Binder variants against a phosphate transport regulator

The target is a phosphate transport regulator from Acidobacteriota.

Target sequence: MFNFLPREEQYFALFTRMTSYISDAANVLVKMFAHPDGNYEEYVQRIKNIEHECDNLTHNISTKLNKSFITPFDREDIYLMSSALDDIVDLIDDVARAMMMYNIHESTPHARKFAEVIQKMAIELHEIVSMLEHPKGLTPRLVELHRLENEGDDTYHAAIAELFRNATDPLTVIKWKDIYEKLEAAVDRCENVANIIESVIIKHT

Starting binder sequence: NEEIKKILDILKEIQKLLSDPDFVNKLFDIIFKAGGLSKSNESKYFFDFADIVDDILDILQILIEILEEILSQ

Predicted starting complex, target first:
């Protein structure tokens, strides 16, 4: 008689799905900021729906952990990773909601650049998550994520400087300063999540 | 027995594919789109699919262990 303990391989597939939600949200954000008519309502709703799906998946992972006998790595790391990945989608959703809340019907070149940076970072996060079980080629991905974070930081400083130099309406400054801060926070969170994933990979190698 | 070894090799290859998170996600995308399922509740369908894959992997592991035991005799 053999002795069998279930392998919980689905966690790796679930994390990979979460990076797909991040990519989906980032893609919609890029399309929204590129849209010439400023009719953002459909894009905001699409991002909200993606956030709901990602949040549901995060809850399902938490429920599964409460029932799991064996996990592929530390339960605290599984919670940390699922929460960290979900946070990125939450931040993208925060930007989209803020655009509607502030009644903003246009984008800026800096906002479009931010969305493209986030989109590229989502691709790199997907690759890193794919390496959770069998890490190979992690360093080039982390180098690219750091480069993208620097690009986001440069975009942020340029955007804020231009905003204060050119705007005469204080409400416009308040609105766009907040939008740029949220976008920069999303970029920062992408790199922070990559560092969390690297730590988990090293801990379990 | 060469037939048992060939079957064992096939089972291990299937196990390798289903243990690949990218393969599982791509397979789901093909099935989900082919099935015409609503994008609402996609995360629930994926969660259930991942459970099914995990169950298949459990069965594969049992079969592999049985065949390896037979070969060791």
């Amino acid at each position: 008689m053999f002795n069998f303990l279930p392998r919980e391989e689905q966690y790796f597939a679930l994390f990979t799905r979460m990076t797909s939600y991040i990519s989906d949200a980032a893609n919609v954000l890029v399309k929204m900021f590129a849209h010439p008519d400023g009719n953002y309502e459909e894009y905001v709703q699409r991002i909200k729906n993606i956030e709901h799906e990602c949040d549901n998946l995060t809850h399902n992972i938490s429920t599964k952990l409460n029932k799991s006998f064996i996990t592929p790595f530390d339960r605290e790391d599984i919670y940390l990773m699922s929460s960290a990945l979900d946070d990125i989608v939450d931040l993208i959703d925060d930007v989209a909601r803020a655009m509607m809340m502030y009644n903003i019907h246009e984008s800026t070149p800096h906002a479009r650049k931010f969305a493209e940076v986030i989109q590229k970072m989502a691709i790199e996060l997907h690759e890193i998550v794919s390496m959770l079980e069998h890490p190979k080629g992690l360093t080039p991905r982390l180098v690219e994520l750091h480069r993208l974070e620097n690009e986001g930081d440069d975009t942020y400083h340029a955007a804020i400087a231009e905003l204060f130099r050119n705007a005469t309406d204080p409400l416009t400054v308040i609105k766009w300063k907040d939008i740029y801060e949220k976008l920069e926070a999303a970029v920062d969170r992408c790199e922070n999540v990559a560092n969390i994933i690297e730590s988990v990979i090293i801990k379990h190698t | 027995n060469e037939e048992i070894k060939k079957i064992l090799d096939i089972l291990k290859e299937i196990q390798k594919l289903l243990s690949d998170p990218d393969f599982v996600n791509k397979l789901f995308d093909i099935i989900f789109k082919a099935g015409g399922l609503s994008k609402s509740n996609e995360s629930k369908y994926f969660f259930d699919f991942a459970d099914i894959v995990d169950d298949i992997l459990d069965i594969l592991q049992i079969l592999i262990e049985i065949l390896e035991e037979i070969l060791s005799q």

None of these binders has been made or tested, so every structure and binding effect is a prediction.

1. Q: How does the starting binder fare with N25Y in helix 2 and F47T in helix 3?
A: It ranks far lower, with no reliable bound structure. Binder N25 hydrogen-bonds to target R17 and the A13 backbone, while binder F47 rests against target L14, L57, N60 and K64. Tyrosine may crowd the first site, or threonine underfill the second. The starting design remains the current lead.

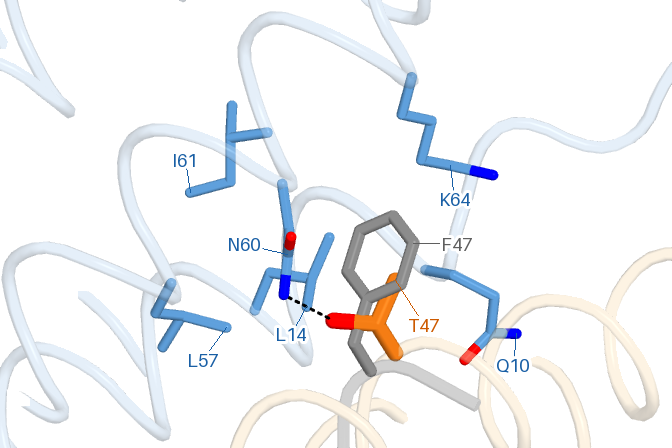
F47T near target L14, L57, N60 and K64, with the old side chain gray, the new one orange and target residues blue. These views use one predicted model apiece and draw its polar contacts as dashes; only those that persist from model to model count as bonds in the text.

2. Q: What do N25E in helix 2 and E42D and A50V in helix 3 do?
A: Together they are predicted to strengthen binding. Binder E25 trades asparagine's hydrogen bonds for a salt bridge to target R17 and a hydrogen bond to S20. D42 keeps its links to target R17 and Y21, and V50 fills space against target Q10, A13 and L14, where alanine makes little contact. Charge pairing and fuller packing may both help. This variant becomes the current lead.

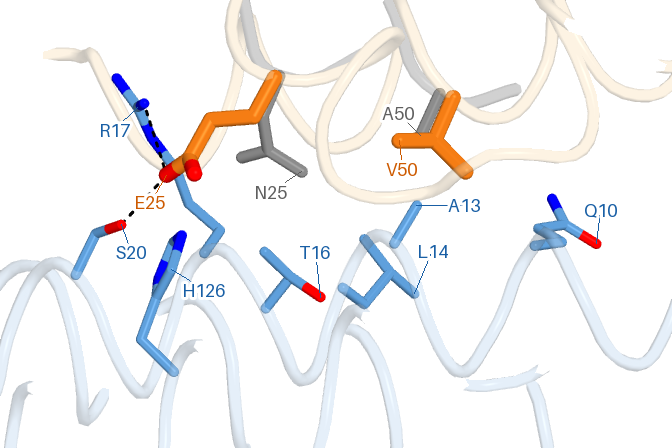
N25E and A50V with target Q10, A13, L14, R17 and S20.

3. Q: What follows from E25N with F47V?
A: Predicted binding is about the same, so the current lead stays. Binder N25 gives up the salt bridge but recovers its hydrogen bonds to target R17 and A13. V47 reaches only target N60. New contacts, including binder V24 against target A13, may offset the lost packing.

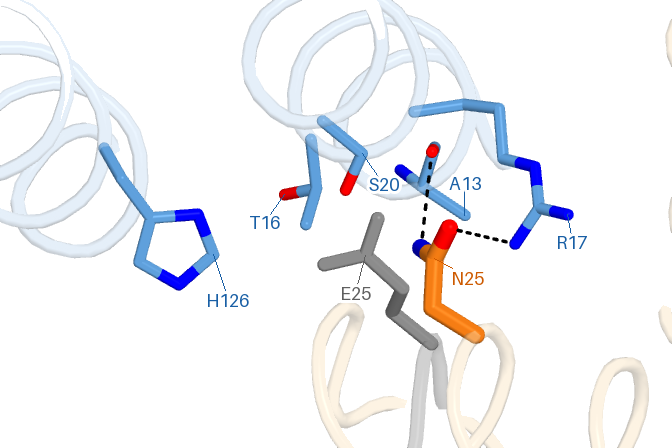
E25N beside target A13, T16, R17 and S20.

4. Q: And E25L with F47V?
A: This variant is expected to be a much weaker binder, and its placement is uncertain. It differs from variant 3 only at binder position 25, which implicates leucine. That side chain cannot hydrogen-bond to target R17 or S20, suggesting that the site needs a polar partner.

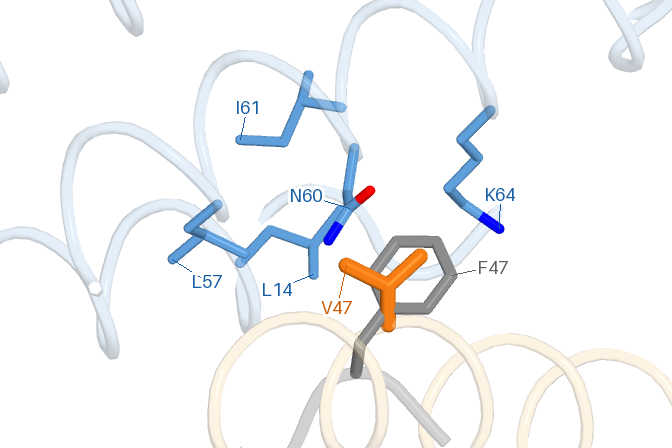
F47V facing target L14, L57, N60 and K64.

5. Q: How do D29L in helix 2 and F47A and L57F in helix 3 affect the current lead?
A: The modelled interaction gets far weaker, leaving no dependable complex. Leucine cannot form binder D29's salt bridge with target R17, and alanine removes the ring at 47. Binder L57 has no consistent contact to lose. Either of the first two losses could matter.

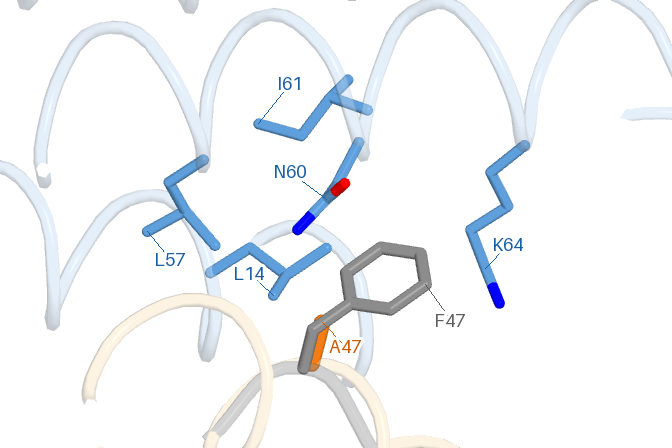
F47A opposite target L14, L57, N60 and K64.

6. Q: What about S40D, in the loop before helix 3, with F46W in that helix?
A: The pair ranks much lower, and no convincing binding mode emerges. Binder S40 only grazes target E53, whereas F46 nestles against target A13, L14 and R17. Tryptophan may be too large for that space.

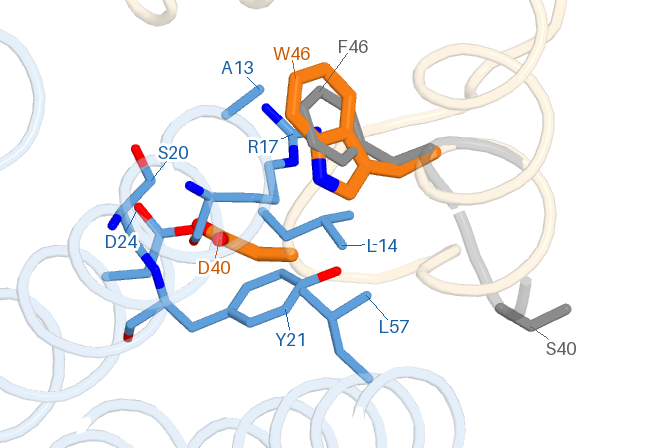
F46W and S40D, overlaid on the earlier pose, near target A13, L14, R17 and Y21.

7. Q: What happens with E25P in helix 2 plus S43L and F47E in helix 3?
A: Predicted binding is far weaker, without a trustworthy structure. Proline removes the salt bridge to target R17 and can distort a helix. Leucine may crowd target Y21, E53 and L57, which binder S43 lies against, and glutamate would put a charge beside target L14. Any of these could be responsible.

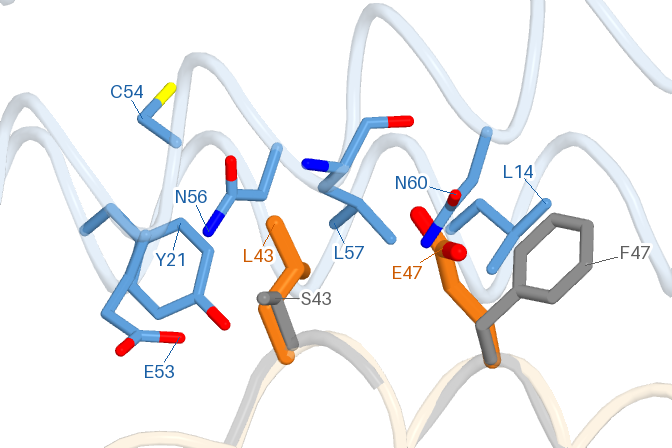
S43L and F47E, superposed on the earlier pose, with target L14, Y21, E53 and L57.

8. Q: How does S19L in helix 1 fare alongside F47L and D51E in helix 3?
A: The combination is predicted to weaken binding. Binder L19 touches target E9, as serine does. L47 retains target L14, L57 and N60 but no longer reaches K64. E51 keeps the hydrogen bond to target Q10 yet loses aspartate's salt bridge to K64. Letting go of that lysine may outweigh new contacts such as binder D55 pairing with target R7.

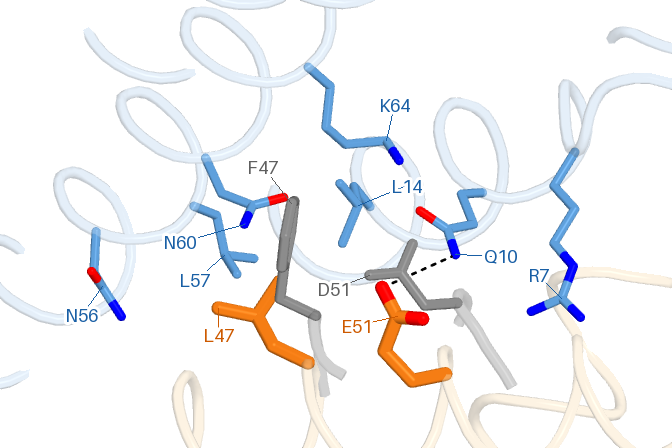
F47L and D51E among target Q10, L14, L57, N60 and K64.

9. Q: What comes of F28L in helix 2, N41H in the following loop and F46N in helix 3?
A: The variant ranks far lower and cannot be placed with confidence. Both binder phenylalanines lie against target R17, and F46 also covers A13 and L14, while binder N41 just brushes target E53. Losing the rings probably leaves this patch poorly packed.

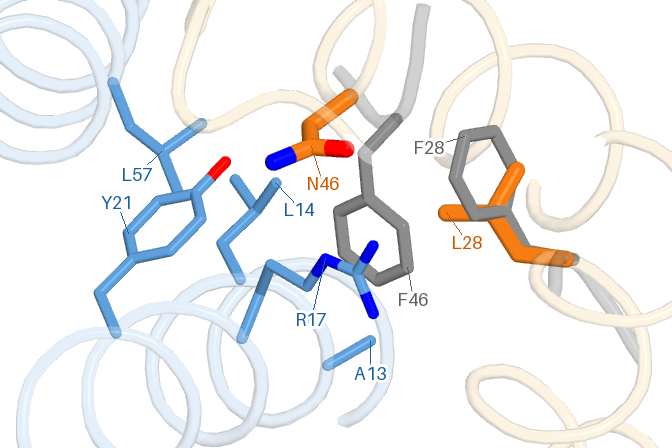
F46N and F28L, laid onto the earlier pose, around target A13, L14 and R17.

10. Q: What is the effect of D20H, in the loop before helix 2, with D51R in helix 3?
A: A much weaker binder is expected, with no settled position on the target. Binder D20 hardly meets target S130, but D51 hydrogen-bonds to target Q10 and pairs with K64. Arginine would face that lysine with a like charge, making it the likelier cause.

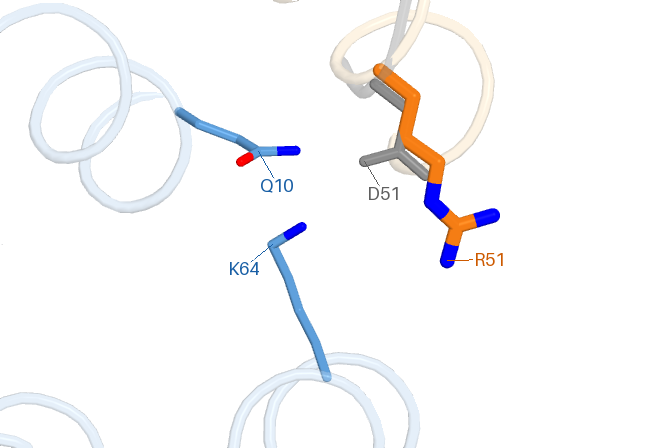
D51R, placed on the earlier pose, near target Q10 and K64.

11. Q: How do S40R in the loop and S43I in helix 3 compare with the current lead?
A: They are predicted to weaken binding sharply, and the bound arrangement is unresolved. Binder S40 contributes little contact, but S43 fits closely against target Y21, E53 and L57 and hydrogen-bonds to E53. As with leucine in variant 7, a bulkier side chain may not fit.

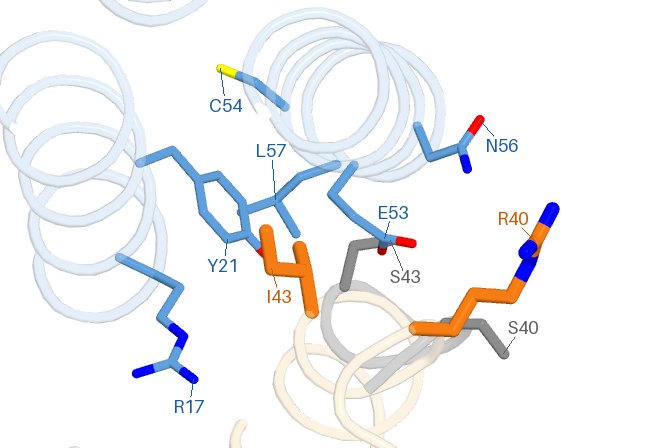
S43I and S40R, overlaid on the earlier pose, beside target Y21, E53 and L57.

12. Q: What if the loop replacement N41H accompanies F47Y?
A: The modelled interaction gets much weaker and lacks a credible structure. Tyrosine keeps the ring but adds a hydroxyl that may fit poorly near target L14 and L57. Binder N41 is peripheral, yet histidine there also appears in variant 9, so it cannot be cleared.

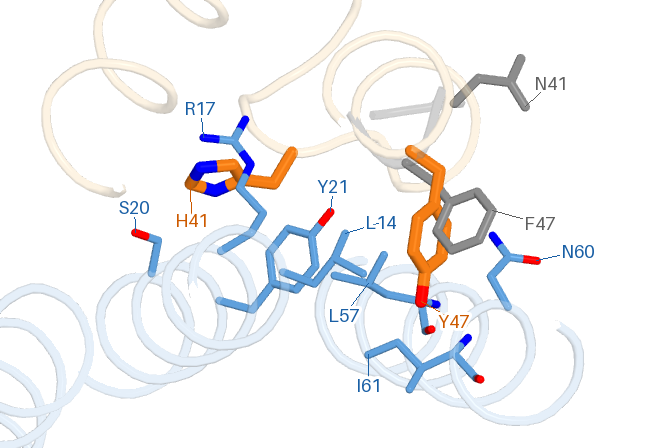
F47Y and N41H, superposed on the earlier pose, with target L14, Y21, L57 and N60.

13. Q: How do F47T, D51L and D54T, all in helix 3, fare?
A: Predicted binding is much weaker, with no clear docking position. Threonine offers less surface at 47, leucine cannot make binder D51's polar links to target Q10 and K64, and D54T alters a residue lying against target Q10. Their separate effects are unknown.

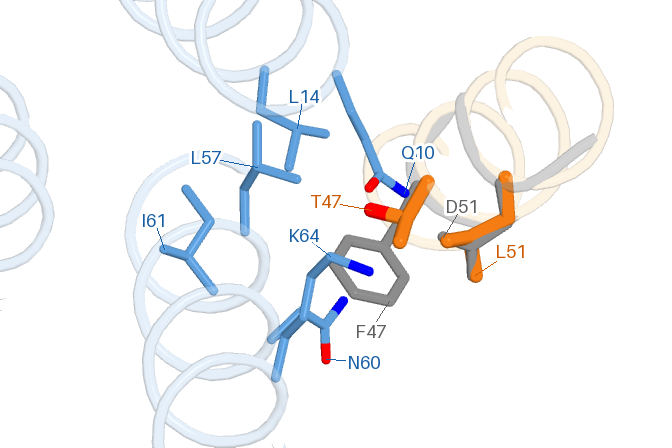
F47T and D51L, laid onto the earlier pose, facing target Q10, L14, L57 and K64.

14. Q: What do D22R in helix 2, S40D in the loop and L57Q in helix 3 bring?
A: This variant ranks higher and becomes the current lead. Where aspartate makes only glancing contact, binder R22 forms a salt bridge with target E127 and leans on S130. Binder Q57 now meets target R7 through packing and a backbone hydrogen bond. Both plausibly extend the interface. Binder D40 still only skims target E53, and its presence here points to F46W as the problem in variant 6.

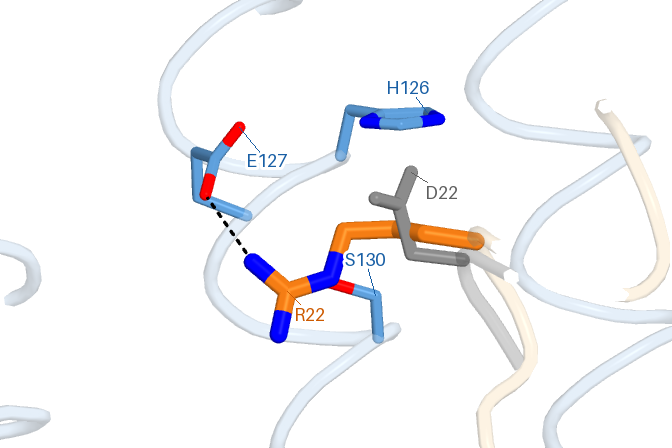
D22R with target H126, E127 and S130.

15. Q: What results from D20N in the loop before helix 2 and S43A in helix 3?
A: Predicted binding is stronger, and both replacements join the current lead. Binder N20 makes only a faint contact with target S130. A43 loses serine's hydroxyl but keeps backbone hydrogen bonds to target Y21 and E53, and sits against E53, N56 and L57. Alanine is small and favors helices, which may help, though the contacts do not clearly explain the gain.

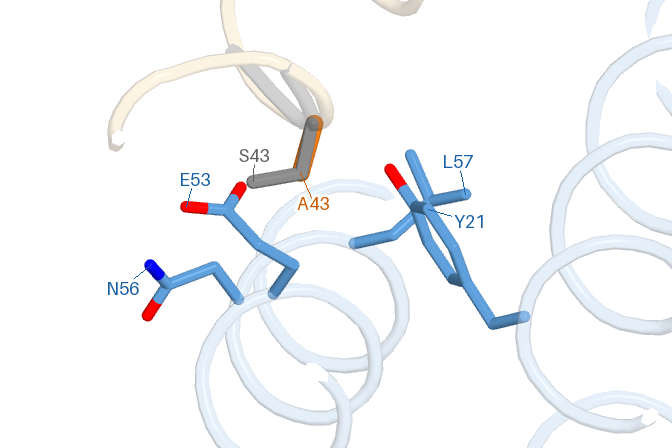
S43A against target Y21, E53, N56 and L57.

16. Q: How does the binder respond to E25D with D42V?
A: It ranks far lower, and the complex is no longer reliably modelled. Binder E25 and D42 both form salt bridges with target R17. Valine cannot keep that pairing or the side-chain hydrogen bond to target Y21. Aspartate at 25 keeps the charge but may fall short of target S20 and H126, although the similarly short asparagine is tolerated in variant 3.

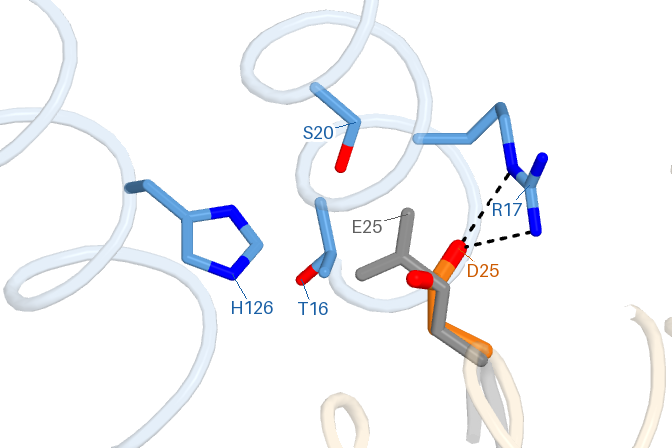
E25D near target T16, R17, S20 and H126.

17. Q: What do N41Q in the loop and K44E and D54E in helix 3 do?
A: The variant is expected to be a weaker binder. Binder positions 41 and 44 stay marginal, near target E53 and N60 respectively. E54 keeps the salt bridge to target R7 but loses the backbone hydrogen bond to it and the contact with Q10. Binder D51 also releases target Q10, and Q57 releases R7, so the longer side chain may unsettle this network.

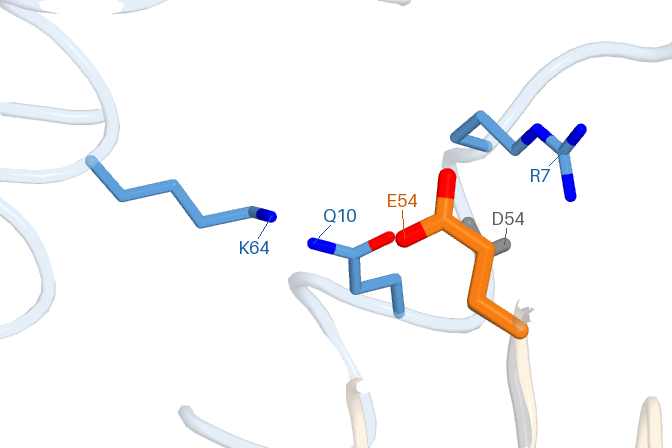
D54E with target R7, Q10 and K64.

Variant 15 is the best design overall, ranking far above the start with a confidently predicted interface. It carries D20N, D22R, N25E, S40D, E42D, S43A, A50V and L57Q.

Final binder sequence: NEEIKKILDILKEIQKLLSNPRFVEKLFDIIFKAGGLSKDNDAKYFFDFVDIVDDIQDILQILIEILEEILSQ

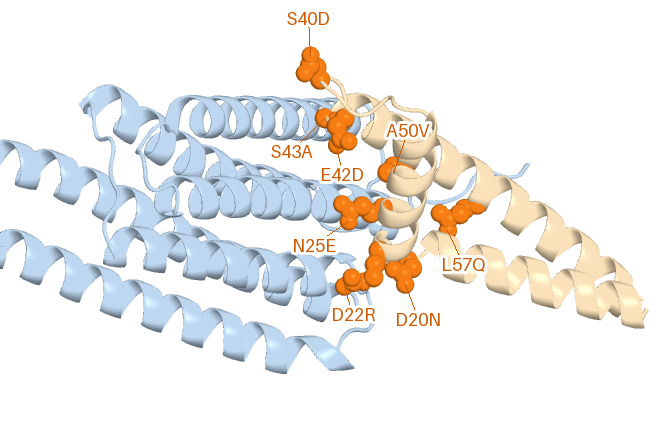
The final complex, with the target pale blue, the binder pale orange and side chains that differ from the start as orange spheres.

The predictions favor surrounding target R17 with acidic binder residues at 25, 29 and 42 and phenylalanines at 28 and 46. Target L14 and its neighbors suit binder F46, F47 and V50, although valine at 47 is tolerated alongside N25. Binder position 43 does best small. Aspartates at 51 and 54 are favored for target K64, Q10 and R7, while binder R22 and Q57 extend the interface to target E127 and R7.

Since replacements come in groups, most cautions are inferences. The predictions argue against a nonpolar residue at binder position 25, bulk at 43, replacing F46, and stripping the acids that face target R17 and K64 or lengthening those at 51 and 54.